# A helical minibinder against a family 13 carbohydrate-binding module

The target was the carbohydrate-binding module family 13 protein from Hydnum rufescens UP504.

Target sequence: MAPTSVFKNLQSQTVADLDTVSKKFVNGYPLSGHPNQQWILEHDHDDYYFIKNAGFGEYLSIEGDLNKPHDGTRVIGSAQKQSWKVTTDSSPTHRRIFYRNTQFVVDLDRGLAAPGTPIQLWTSGGTPNQAWIFESASI

Starting binder: QEPISAEAREQIAAVIRAYVERQQDREQRNRDRGVPDAEEDAEFRRTSLEQLVSPIARILQEQ

All structures and binding outcomes described here came from a prediction model, and none was measured.

## The first helix and the end of the second

The first step, A14->V, made the binder less likely to bind, by the model. A14, in the binder's first helix, lay against the target's A114, and valine kept that contact. Elsewhere, binder P55 picked up target P115, while binder E62 lost its hydrogen bond to target Y29. The branched side chain may have nudged the helices, and it suits a helix less well than alanine does.

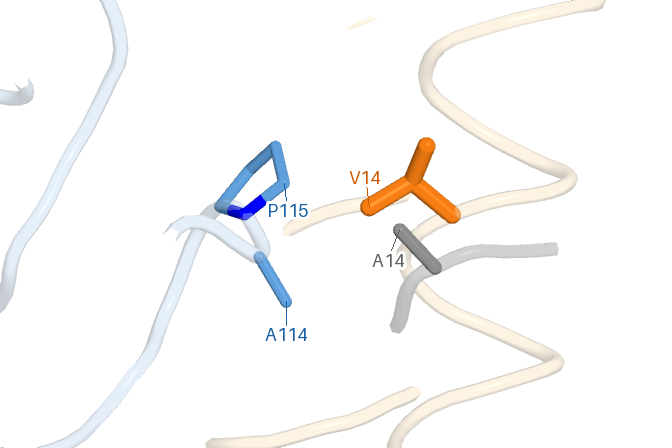
A14->V beside target A114 and P115, with the old side chain in gray, the new one in orange and target residues in blue. Here and below, any dashes link polar atoms that lie close in one sampled model; some don't hold up in repeat predictions, and the text doesn't count them.

E62->L, near the end of the second helix, was a predicted loss. The glutamate had hydrogen-bonded to target Y29, which a leucine side chain cannot do, and L62 found no lasting partner. Binder P55 again reached target P115, but the salt bridge from binder E50 to target R74 disappeared.

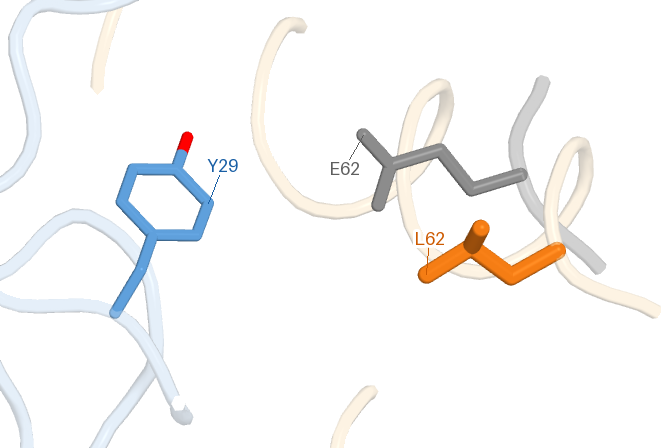
E62->L with target Y29.

With E62->I, the model again judged binding less likely. It could not place this variant reliably, so there were no new contacts to read. Both hydrophobic replacements had removed the group that bonded to target Y29, which suggested that this position needed a polar partner for the tyrosine hydroxyl.

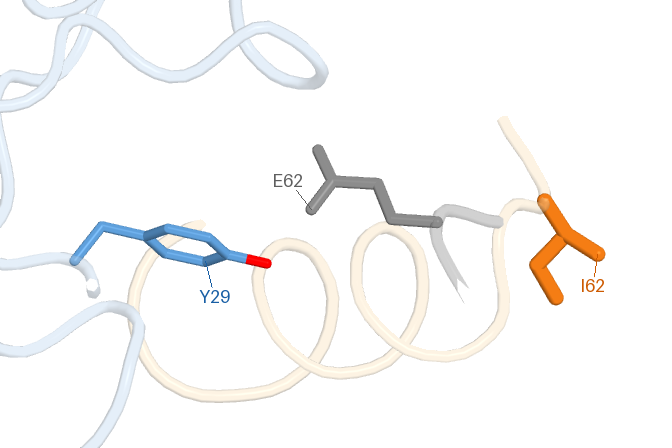
E62->I near target Y29, with the variant laid onto the earlier design's pose.

## Along the second helix

E40->Q brought a predicted gain and became the current lead. Neither side chain at this position, early in the second helix, touched the target consistently, so the contacts did not explain the result. Removing a charge from an acidic stretch of the binder may have eased repulsion within it.

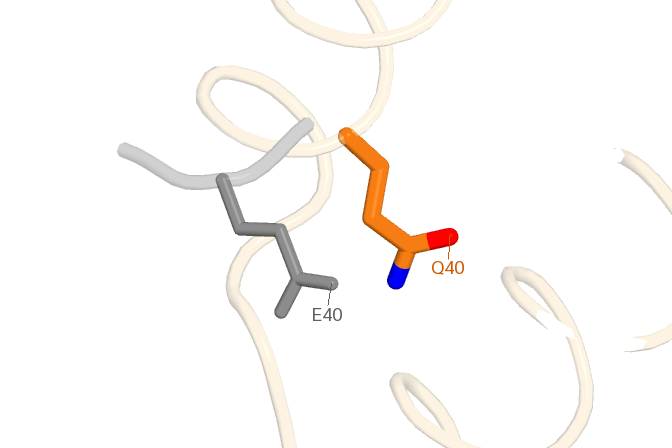
E40->Q, with the old binder laid onto the new pose and no target residue close enough to draw.

R22->T + R58->Y produced a large predicted loss. In the first helix, R22 had rested against target R110 and P118, whereas threonine only hydrogen-bonded to R110. In the second, R58 had formed salt bridges with target D17 and D19 and leaned on V21 and Y29. Tyrosine hydrogen-bonded to D17 and touched T20 and Y29, but offered the aspartates no positive charge.

Binder Q61 gained a hydrogen bond to target T20, and binder E62 switched from target Y29 to H34. The lost salt bridges were a plausible cause of the drop, although neither mutation was tried alone.

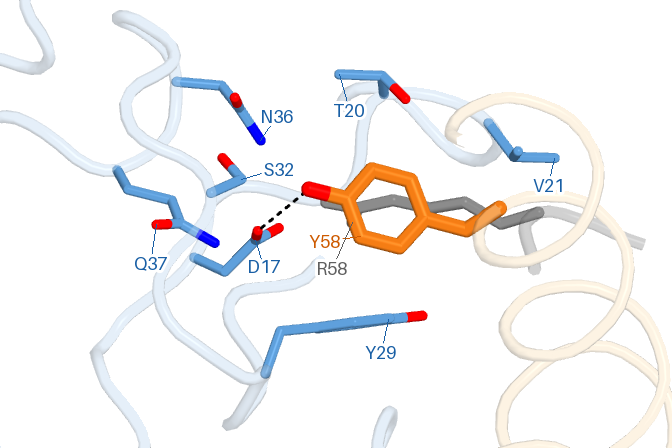
R58->Y among target residues including D17, T20, V21 and Y29.

Binding was less likely, by the model, after Q51->N. The glutamine, midway along the second helix, had lain against target P118. Asparagine carries the same amide on a side chain one carbon shorter, and it only grazed the proline. In this pose it apparently gave up reach without finding another partner.

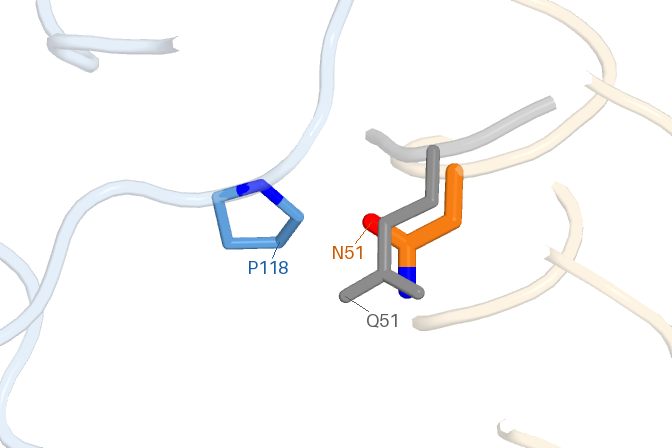
Q51->N with target P118.

For R58->L + E62->K, the predicted loss was large. The model found no dependable placement for the variant. Leucine could not replace the salt bridges to target D17 and D19, and lysine reversed the charge of the residue that had bonded to target Y29. Either could have contributed, though this step and the earlier tyrosine variant both fitted a need for positive charge at binder position 58.

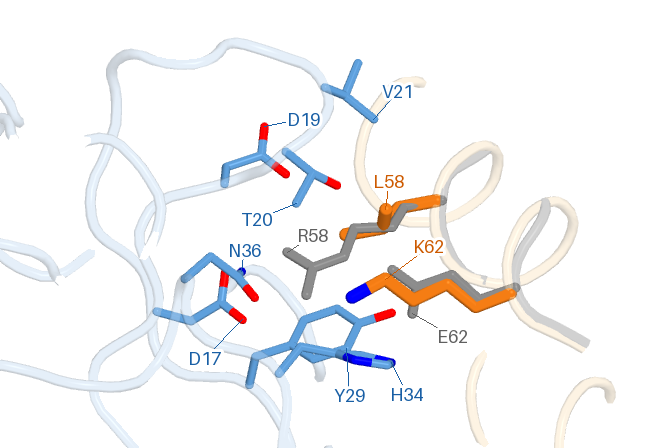
R58->L + E62->K near target D17, D19 and Y29, with the variant laid onto the earlier design's pose.

P55->Q left predicted binding essentially unchanged. The proline, within the second helix, had sat against target G116. Glutamine kept that contact and added a hydrogen bond to target D19, and the binder settled in a different position.

Binder E21 gained a salt bridge to target R110, while binder R29 and Q40 reached target W122 and H70, respectively. In exchange, binder Q11, A14 and V15 left the target's A114 and P115. The trade seemed about even, and the mutation was not kept.

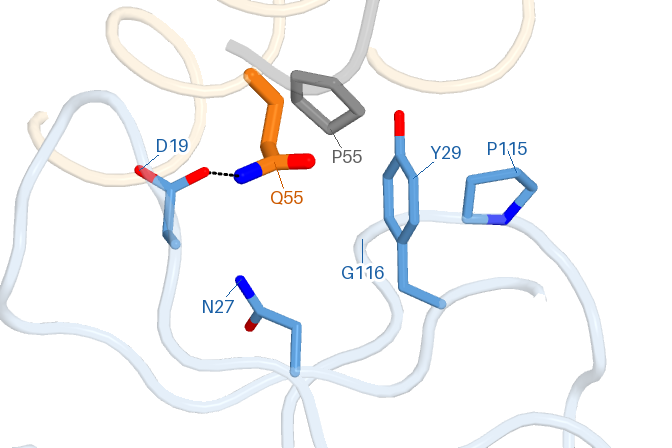
P55->Q with target D19, N27, Y29, P115 and G116.

The model saw no real difference with S54->H. The serine had hydrogen-bonded to target D19, whereas histidine lay against target V21, and binder R22 lost touch with target R110. The ring's new contact may have offset the missing bond. The current lead kept its serine.

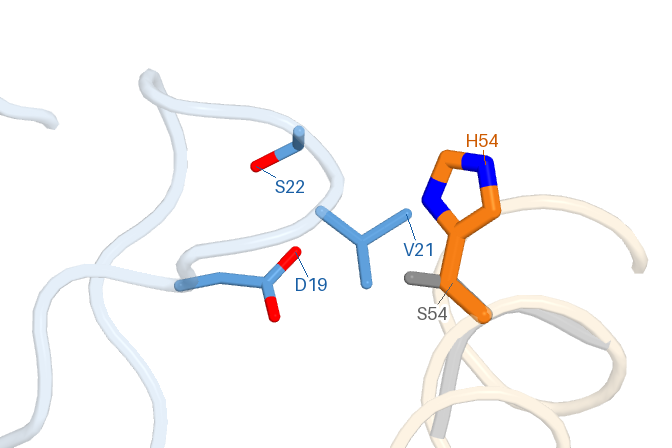
S54->H with target D19, V21 and S22.

## The first helix and the connecting loop

D25->R was also neutral in the prediction and was not carried forward. The aspartate, in the first helix, had formed a salt bridge with target R110. Arginine paired with the neighboring D109 instead, while lying against the like-charged R110. Binder E21 took up a salt bridge with R110, and binder R22 lost contact with it. With opposite charges side by side, this target patch seemed able to accommodate either sign.

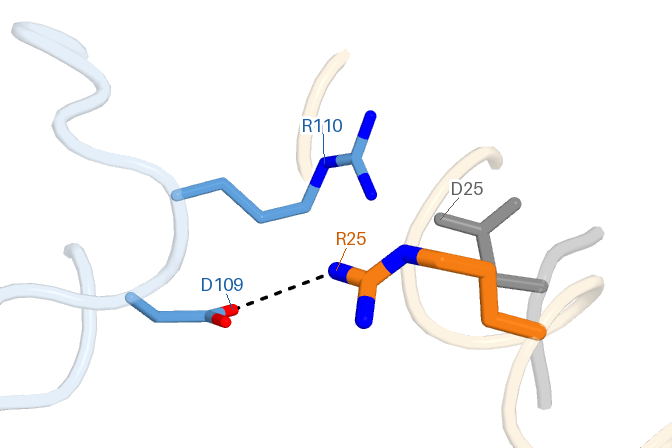
D25->R with target D109 and R110.

V15->Y made the binder far less likely to bind, by the model. The valine had fitted against target P115, and with tyrosine there the complex could not be modelled with confidence. The aromatic ring was probably too bulky for the space between the first helix and this target loop.

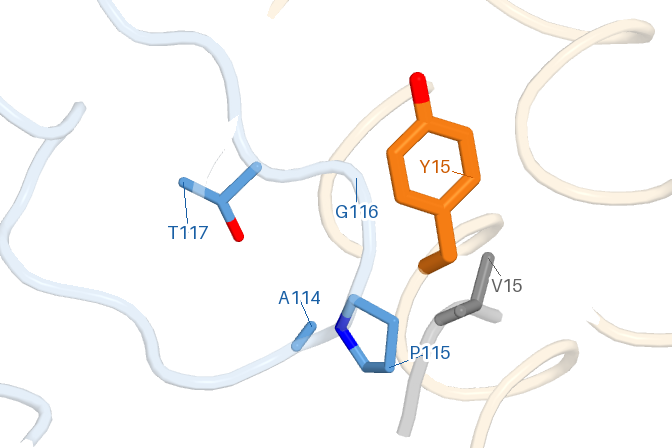
V15->Y beside target A114, P115, G116 and T117.

A large predicted loss also followed V15->A. Alanine only brushed target A114 and P115, leaving little of the hydrophobic contact that valine had made. Taken with the tyrosine result, this suggested that the pose depended on a nonpolar side chain of intermediate size here.

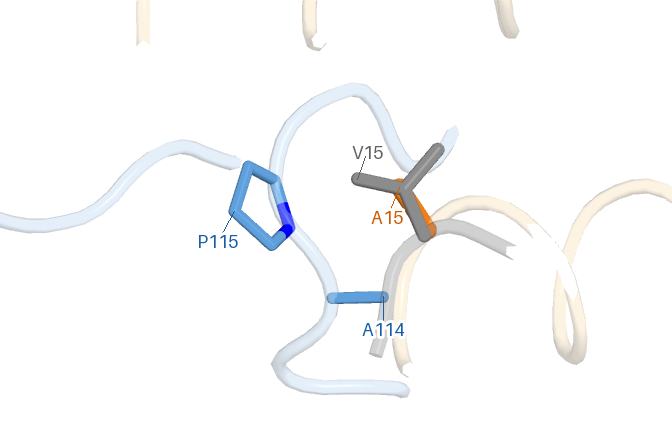
V15->A with target A114 and P115.

P36->S made binding more likely, by the model, and joined E40->Q in the current lead. This position lay in the loop between the binder's helices, and neither residue had a persistent contact with the target. A more flexible loop might have let the helices settle better, but the contacts offered no explanation.

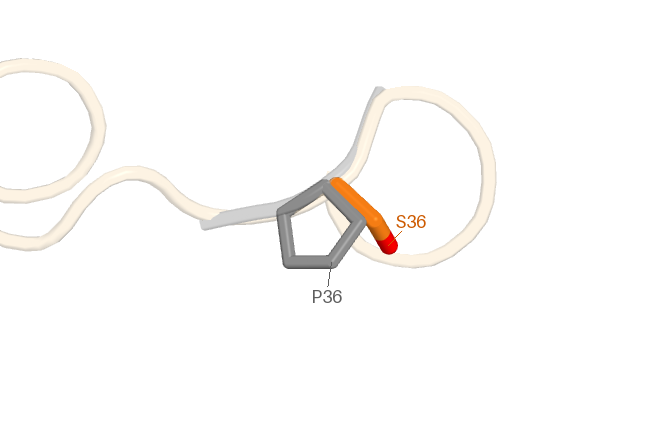
P36->S, with no target residue close enough to draw.

## Both helices around target P118

A18->I + Q51->N came out as a large predicted loss. A18, in the first helix, had only skimmed target L112 and A114, whereas isoleucine pressed against L112 and P118. N51 left P118 and hydrogen-bonded to target R74.

Binder R22 gained a hydrogen bond to target Q120 but came near the like-charged R74, and binder E50 approached the similarly acidic target E63. Binder A14 and V15 lost their hold on the target loop, and binder D25 lost its salt bridge to target R110. This step could not separate the effects of the two mutations.

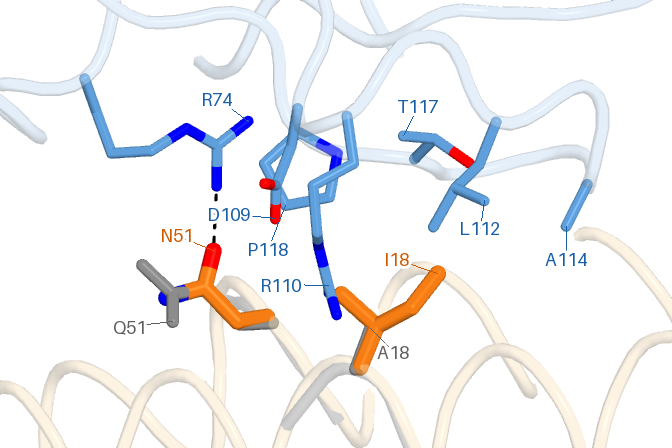
A18->I + Q51->N near target R74, L112, A114 and P118, with the old binder laid onto the new pose.

On its own, A18->I still left the binder much less likely to bind, by the model. Isoleucine reached target L112, but binder A14 again came off target A114, and the salt bridge from binder D25 to target R110 again broke. This mutation was therefore enough for a large predicted loss. Its bulk probably propped the first helix away from the surface.

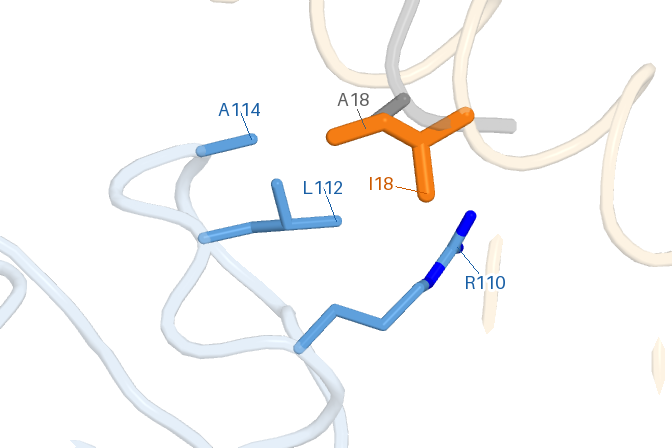
A18->I with target R110, L112 and A114.

Q51->N + P55->Q gave a predicted gain and became the current lead. Where Q51 had touched target P118, N51 lay against F25 and hydrogen-bonded to N27 and the backbone of G116. Q55 kept the proline's contact with G116 and added a hydrogen bond to target D19.

The binder moved, with Q11, A14 and V15 releasing target A114 and P115, as they had with P55->Q alone. Farther along the first helix, R22 hydrogen-bonded to target Q120, R26 bonded to the backbone of target D71, and R29 rested against D71.

Separately, and before P36->S was present, Q51->N had been a predicted loss and P55->Q neutral. A reasonable inference was that Q55 permitted a new pose in which the shorter asparagine could reach polar partners, though the loop serine may also have helped.

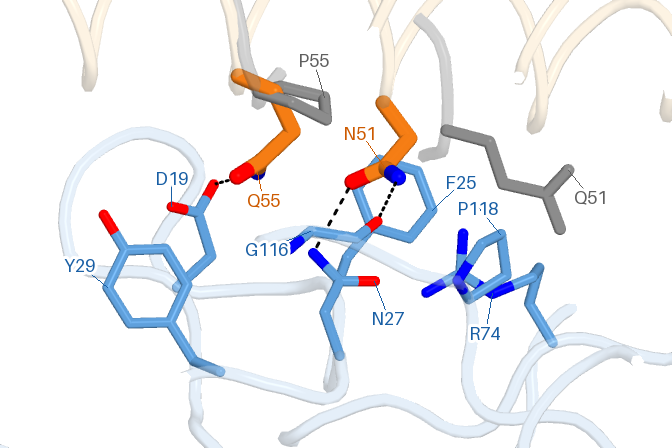
Q51->N + P55->Q with target D19, F25, N27, G116 and P118, with the old binder laid onto the new pose.

## What this target wants from a binder

The best design overall carried P36->S + E40->Q + Q51->N + P55->Q. By the model, it was far more likely to bind than the starting binder, and its interface was predicted with confidence.

Final binder: QEPISAEAREQIAAVIRAYVERQQDREQRNRDRGVSDAEQDAEFRRTSLENLVSQIARILQEQ

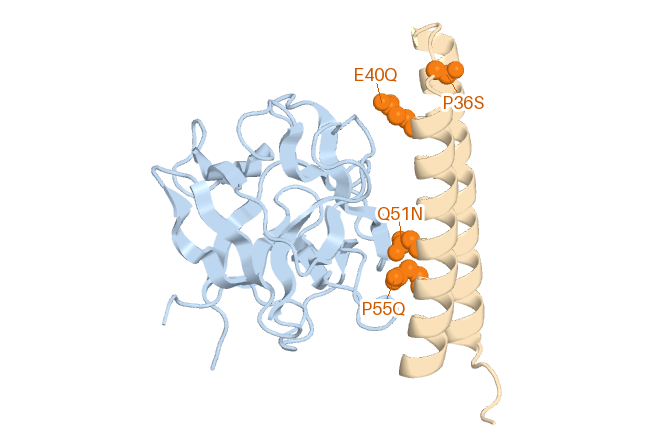
The whole final complex, with the target in pale blue, the binder in pale orange and the side chains that differ from the start as orange spheres.

The predictions favored a largely polar second helix. Binder R58 supplied positive charge to target D17 and D19, and E62 supplied a hydrogen bond to target Y29. The amides N51 and Q55, favored as a pair, bonded to target N27, G116 and D19. S54 also bonded to D19, although histidine had been tolerated there. Binder R46 and E50 formed salt bridges with target E63 and K24, respectively, but were never varied.

On the first helix, the favored design matched charges, with binder E21 and D25 facing target R110, R22 facing D109, and R29 facing D71 and W122. Position 25 had accepted either charge. Serine at 36 and glutamine at 40 were preferred for less clear reasons, with Q40 touching target H70 in the final pose.

The predictions argued against hydrophobic replacements for E62 and, less directly, against removing the charge of R58. While the first helix rested on the target's L112 to P115 loop, they also disfavored enlarging A14 or A18, or making V15 much larger or smaller. Those preferences were not retested after the binder moved. Overall, the model favored complementary charges and well-placed hydrogen bonds over added hydrophobic bulk.